# Variants of a minibinder against a Paraburkholderia DUF971 domain-containing protein

Target, the DUF971 domain-containing protein: MNTPLEVRNAPDALSLVWPSGETQRFAHADLRRACPCAACRSARLGGNTLEIAEAIRVREIAPMGYGVQLVFSDGHDRGIFPWRWFEQFDARR

Starting binder: DESLRRRIRRILRRIFRRYLGRRRDGRRDFEVFQDSTTRKYLRRARSGRLSDDDVDEIAENFVIFARFDFGLSERELARIRRDLRRELRRL

Computed backbone of the complex, before any changes:
Amino acid sequence: MNTPLEVRNAPDALSLVWPSGETQRFAHADLRRACPCAACRSARLGGNTLEIAEAIRVREIAPMGYGVQLVFSDGHDRGIFPWRWFEQFDARR
Amino acid sequence: DESLRRRIRRILRRIFRRYLGRRRDGRRDFEVFQDSTTRKYLRRARSGRLSDDDVDEIAENFVIFARFDFGLSERELARIRRDLRRELRRL
């Protein structure tokens, strides 16, 4: 699998640097809204708008080898984002 | 606990082979998932046992992994979640 060289947490965004030299930047609130965990996915598929404060922050980044666990300032910690999730997100733009 | 470690790894490998083993290029990715998942939840285990929450987390994480790394259907993912939860609860 393709793994980033660097994951940086800025006050308002998460940044990834890939071996290709490509960079990605994600607003913290966008990551929280897109969390792939079962509860967040179910809410999105049910047509529910996730009510996420724009002030939400990533408090912790825990590497998992195949991706990262993100712990959010609202206490949400179920989000493990595979590296493939980040790759697929850009491909859809 | 080496016994718990071996049992967790065996269950994860069995589920992988059952549902994902036809994907020749996915074995390395699975080994990364297996190693990181086993390490995390072995550290969280109490008295050599996984809590119900840990079982649910492992199953959810496997489903996320299978969805994004292997592109499985929702039907297949539901079966994986059910089988994995059942087997891990027997530990």

All structures and binding effects described here were computed, and would need to be confirmed by experiment.

## Binder contacts around the target's P36 and A38

In silico, a first variant combining V32I, V63S and F68Y lowered affinity relative to the starting design. In binder helix 2, I32 kept valine's contacts with the target's G65 and Y66 but lost M1. In helix 3, position 63 made no lasting contact as either residue, and Y68 reproduced the contacts of F68. The lost M1 contact may have mattered, but the edits could not be separated.

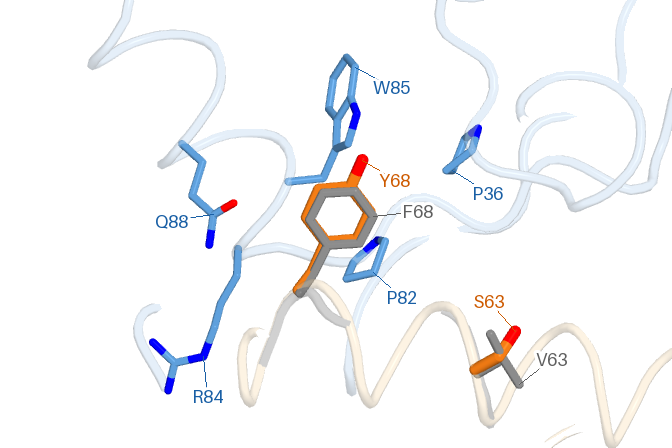
F68Y and V63S near the target's P36, P82 and W85, with old side chains in gray, new ones in orange and target residues in blue. Each close-up shows one of several predicted models, with close polar atoms joined by dashes; the description keeps to bonds found in a majority of the models.

Here F68S, again made on the starting design, lowered predicted binding. The binder's F68 had rested against the target's P36, P82 and W85 and formed a backbone hydrogen bond with Q88, whereas serine reached only P82. Proline and tryptophan rings offer nonpolar faces that an aromatic side chain can cover, and serine was probably too small and polar for the job.

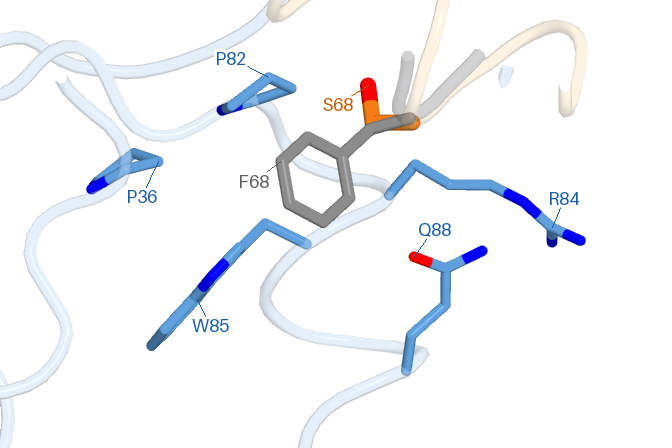
F68S with the target's P36, P82, W85 and Q88.

When E60S was introduced in helix 3, the modelled complex was much weaker. The binder's E60 had touched the target's C37 and A38, hydrogen-bonded to the A38 backbone and formed a salt bridge with R78. Serine kept only the hydrogen bond, and the binder's F68 also lost contact with the target's P36. Giving up both reach and negative charge may explain the size of the loss.

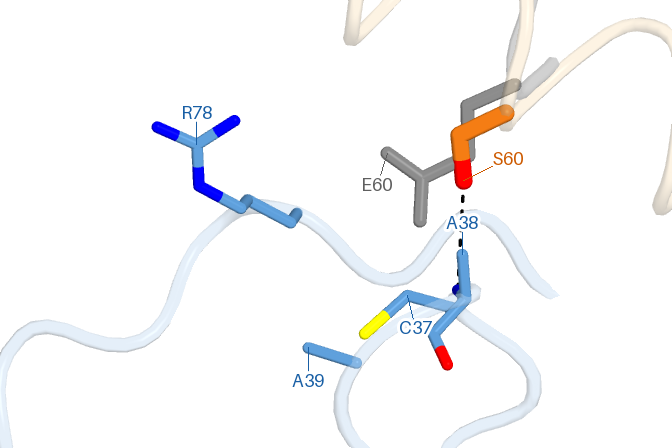
E60S with the target's C37, A38 and R78.

After E60Q, the binder was predicted to bind more loosely. Glutamine preserved the contacts with the target's C37 and A38 but neither the hydrogen bond nor the R78 salt bridge, and the binder's F65 parted from the target's Y66. Because glutamine is close to glutamate in size, the result suggested that the carboxylate itself contributed. The starting design remained the best so far.

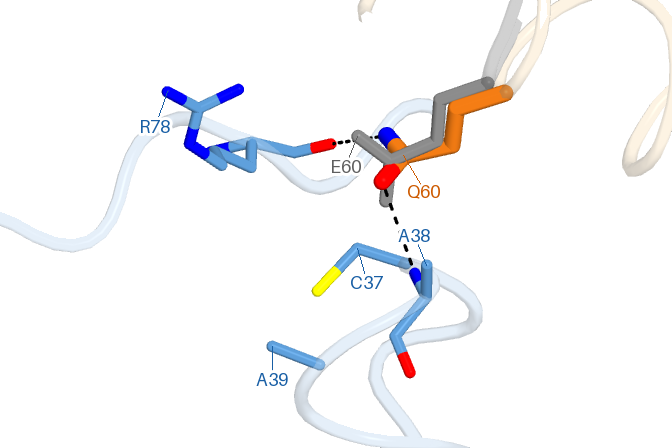
E60Q with the target's C37, A38 and R78.

## Helix 3 and its neighbors

F33M and E74W were evaluated together, and the result was a far looser predicted binder. Originally, F33 in helix 2 lay against the target's Y66, and E74 in helix 4 formed a salt bridge with the target's R41. The edits removed an aromatic ring and a complementary charge at once. The variant could not be placed reliably on the target, so its contacts could not be examined.

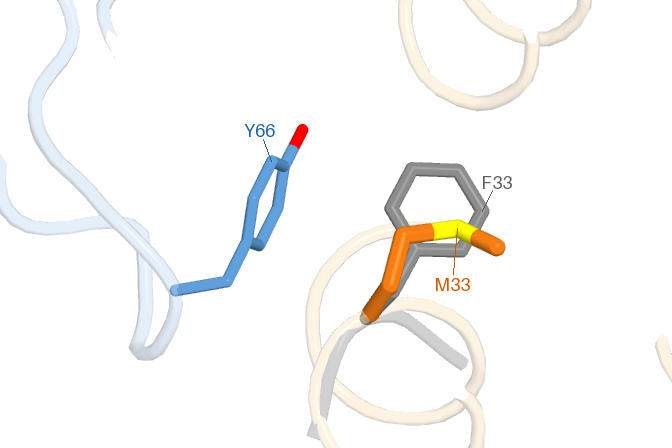
F33M with the target's Y66.

A variant carrying E60D, F68Y and D69N seemed to help binding in the predictions. The shorter D60 kept the salt bridge with the target's R78 and the contact with A38, while giving up C37 and the backbone hydrogen bond. Y68 retained the contacts of F68, and N69 added a hydrogen bond to the target's R84, which aspartate had only touched. The binder's N61 largely withdrew from the target's I80. The new hydrogen bond was a plausible contributor, although no edit was isolated. All three were carried forward in the new best design so far.

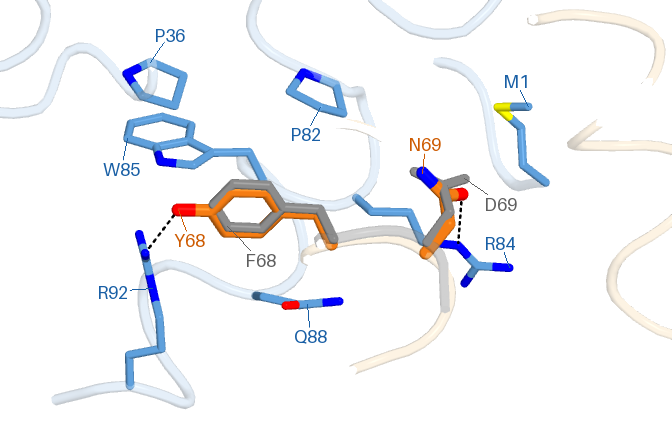
F68Y and D69N with the target's P36, P82, R84 and W85.

In silico, N61Q left affinity about equal to that of the best design so far. The binder's N61 only grazed the target's Y66 and I80, and the longer glutamine settled against I80. Restoring this contact brought no evident benefit, and the edit was not kept.

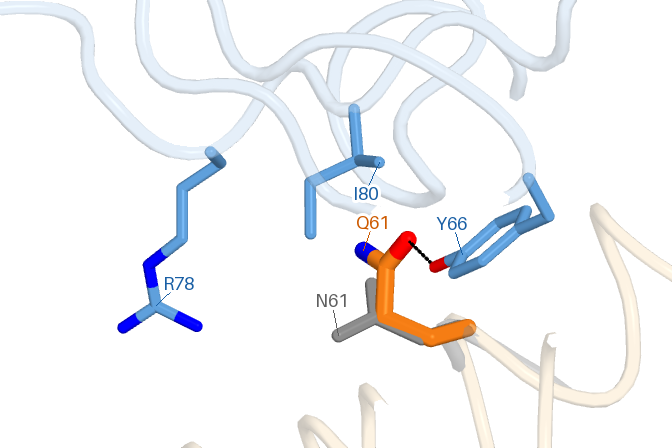
N61Q with the target's Y66 and I80.

Here I64T raised predicted binding. This helix 3 residue touched the target's P36 and P82 both before and after the edit, so the contacts did not explain the gain. Threonine keeps isoleucine's branching near the backbone but is smaller and carries a hydroxyl, which may have suited a site lined by backbone groups as well as proline rings. T64 joined the best design so far.

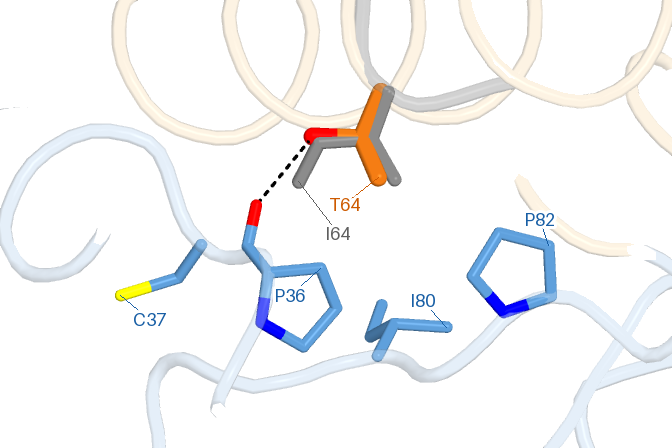
I64T with the target's P36 and P82.

## Helix 2 and the margins of the interface

When T37A was introduced in helix 2, the modelled complex was weaker. The binder's T37 had only brushed the target's Y66, and alanine made no persistent contact, although the binder's S36 now reached Y66. These small shifts did not clearly account for the loss. T37 was retained.

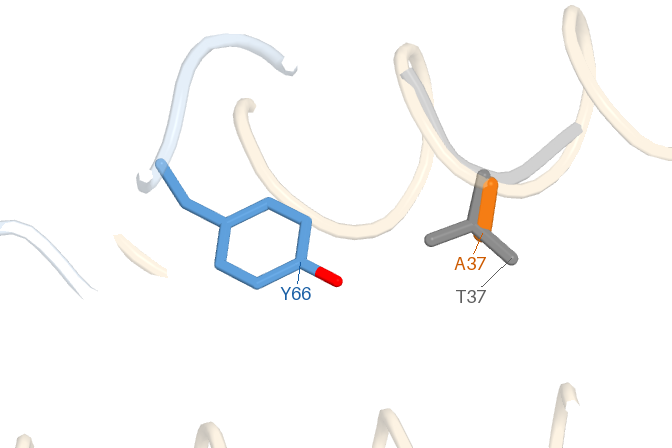
T37A with the target's Y66.

After V63S, the binder was expected to bind about as before. V63 in helix 3 had no lasting target contact, and serine just reached the target's R41. Elsewhere, the binder's D60 gained a hydrogen bond to the target's A38 backbone, N61 met I80, and T64 hydrogen-bonded to R41. These additions gave no predicted advantage, and the edit was not kept. Its neutrality here hinted that it had not caused the first variant's loss.

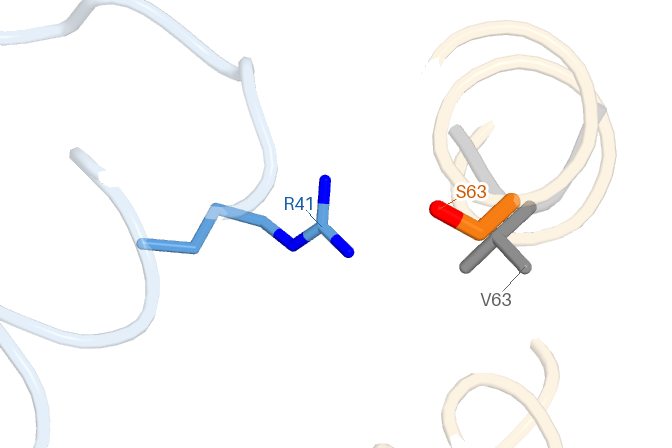
V63S with the target's R41.

K40N and E57L were assessed as a pair, and gave a looser predicted binder than the best design so far. In helix 2, N40 still touched the target's M64 but lacked lysine's hydrogen bond to Q69, perhaps because it was too short. In helix 3, L57 lay against the target's R78 as glutamate had, and the binder's D53 gained a salt bridge with that arginine. Either the lost hydrogen bond or a nonpolar leucine beside a charged group could have been costly. Neither edit was kept.

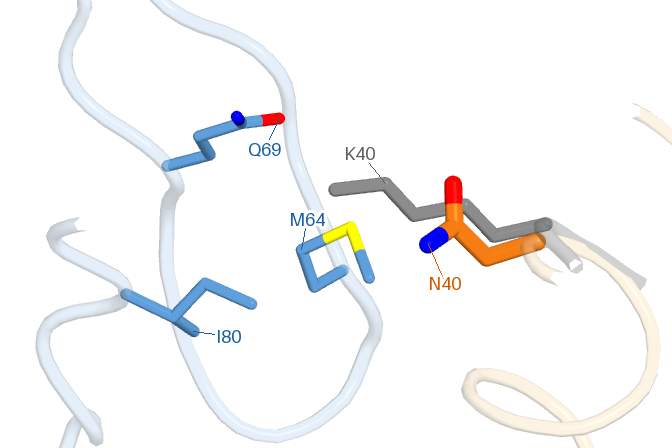
K40N with the target's M64 and Q69.

The pairing of S36A with E57Q seemed to help computed binding. The binder's A36 stayed against the target's M64, despite losing serine's hydrogen bond to that residue's backbone. Q57 remained against the target's R78, and the binder's D53 again formed a salt bridge there. Alanine favors helices and suits a methionine neighbor, while glutamine keeps a polar group beside the arginine, so either could have helped. The D53 bridge alone did not predict the outcome, having also appeared in the preceding variant. Both edits entered the best design so far.

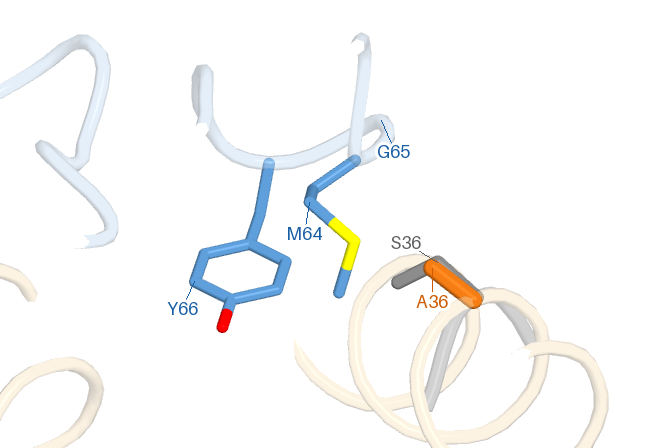
S36A with the target's M64, G65 and Y66.

In silico, Q34L did not appreciably alter affinity. Neither glutamine nor leucine at this helix 2 position held a contact with the target, so the added hydrophobic surface presumably had nothing to bind. Q34 was retained.

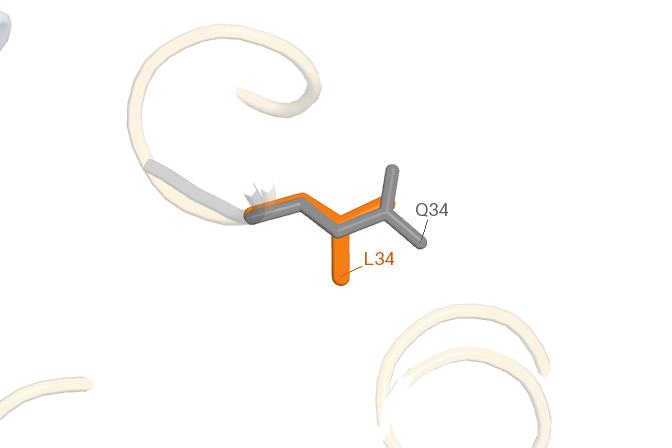
Q34L, with no target residue close enough to be drawn.

## Binder contacts around the target's Y66 and R84

Here F65E sharply lowered predicted binding. The glutamate in helix 3 still touched the target's Y66, but it placed a charge where a phenyl ring had met the tyrosine, probably at a cost in lost hydration and nonpolar contact. A salt bridge that the binder's D29 had by then formed with the target's R84 also disappeared. F65 was retained.

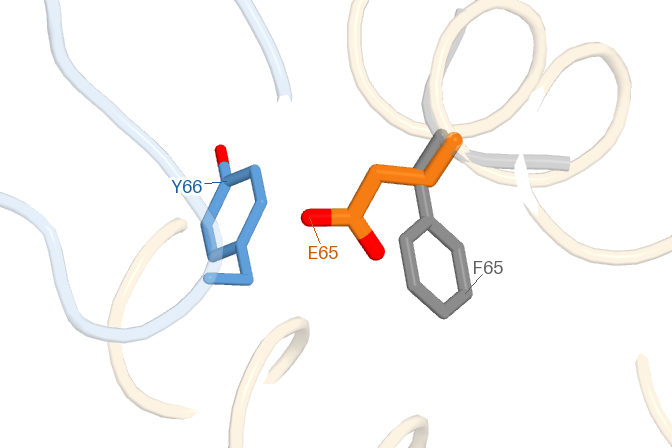
F65E with the target's Y66.

When V32I, F33M and D60Q were introduced together, the modelled complex was much weaker. I32 again lost the target's M1, M33 still touched Y66, and the bridge from the binder's D29 to the target's R84 broke. D60, which by this stage touched only the target's A38, gave way to a glutamine that also reached C37 and hydrogen-bonded to the target backbone. The richer contacts at position 60 did not rescue the variant. Each edit resembled or repeated one from an earlier unfavorable variant, so the loss could not be assigned.

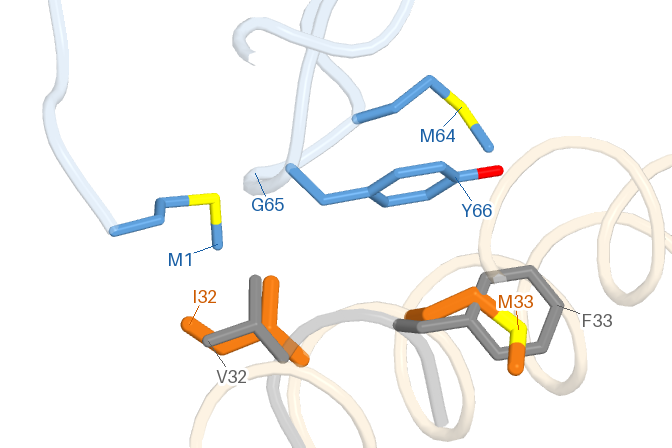
V32I and F33M with the target's M1, G65 and Y66.

After D29N and Y68H, the binder was predicted to bind far more loosely, and no dependable bound structure emerged. D29 in helix 2 had touched the target's M1, hydrogen-bonded to its backbone and paired with R84, while Y68 had covered P36, P82 and W85. Asparagine cannot form a salt bridge, and histidine offers a smaller, more polar ring. Either change might have unsettled the interface, and neither was kept.

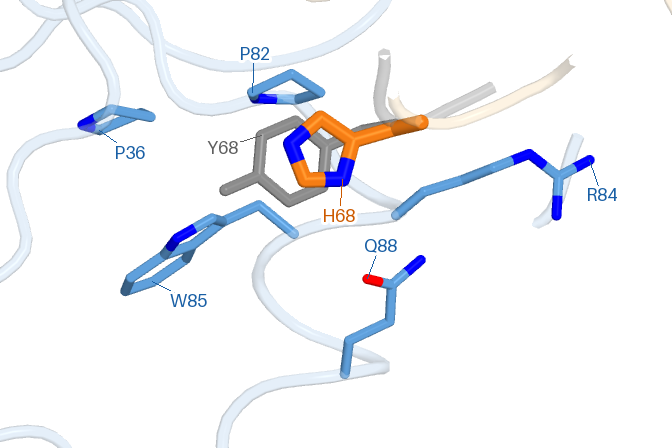
Y68H, laid onto the earlier design's pose, with the target's P36, P82 and W85.

V63S was then evaluated with N69T, and the variant was predicted to bind about as tightly as the best design so far. T69 touched the target's R84 but lost asparagine's hydrogen bond, while S63 gained one to R41. The binder's T64 also bonded to the target's R41, D60 recovered its bridge to R78, and N61 met I80. Gains and losses may have cancelled, or each may have mattered little. The edits were not carried forward.

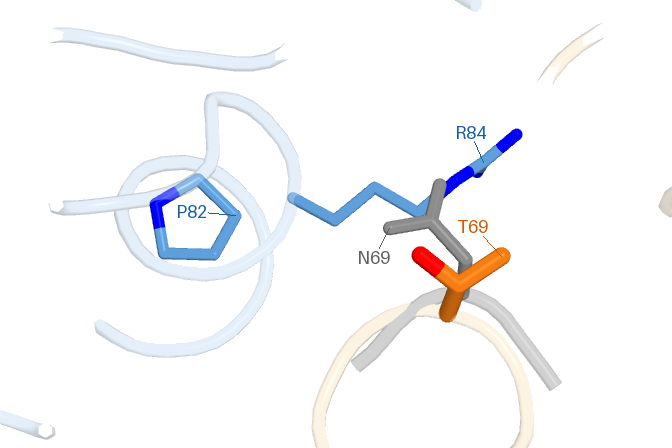
N69T with the target's P82 and R84.

F33E, on its own, seemed to hurt predicted binding severely. The binder's F33 had lain against the target's Y66, and the glutamate variant had no trustworthy placement on the target. As at binder position 65, a carboxylate was probably a poor substitute for a ring beside this tyrosine.

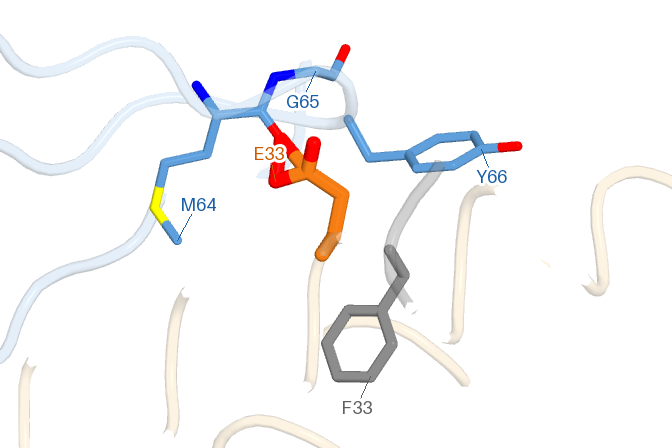
F33E with the target's M64, G65 and Y66.

In silico, F33A greatly lowered affinity. Alanine still touched the target's Y66, but the binder's D29 lost its hold on both M1 and R84 of the target. Since alanine added no charge, the loss of the ring itself was the likely cause. F33 may both cover Y66 and help seat this part of helix 2, a reading consistent with the glutamate variant and with both variants containing F33M.

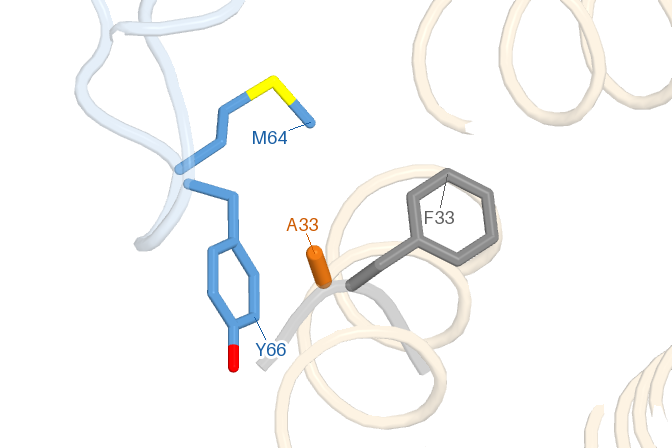
F33A with the target's M64 and Y66.

## The assembled interface

The best design overall carried S36A, E57Q, E60D, I64T, F68Y and D69N. It was predicted to bind far better than the starting design, with a confidently modelled interface.

Final binder: DESLRRRIRRILRRIFRRYLGRRRDGRRDFEVFQDATTRKYLRRARSGRLSDDDVDQIADNFVTFARYNFGLSERELARIRRDLRRELRRL

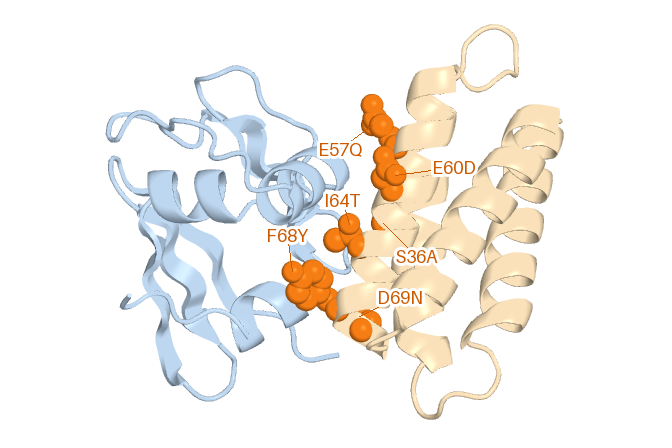
The final complex, with the target in pale blue, the binder in pale orange and the side chains that differ from the start as orange spheres.

The predictions favored aromatic coverage of two target surfaces. The binder's F33 and F65 met the target's Y66, with V32 alongside, and phenylalanine or tyrosine at binder position 68 covered P36, P82 and W85. Threonine was preferred to isoleucine at binder position 64, and in the final model it hydrogen-bonded to the target's P36 backbone. The target's M64 accommodated the binder's A36 and K40, with the lysine also bonding to Q69.

Around these surfaces, the predictions favored acidic and polar partners for the target's arginines: D29 and N69 for R84, D53 and Q57 for R78, and E74 for R41, although none of these was tested alone. Binder position 60, beside the target's A38, fared best with an acidic side chain, even though D60 no longer bridged to R78 in the final model.

The changes to avoid, according to the predictions, were shrinking the aromatic residues at binder positions 33 and 68, placing a carboxylate at 33 or 65, neutralizing position 60 and trimming T37 to alanine. The substitutions tried at binder positions 34, 61 and 63 made little predicted difference, even where they added contacts.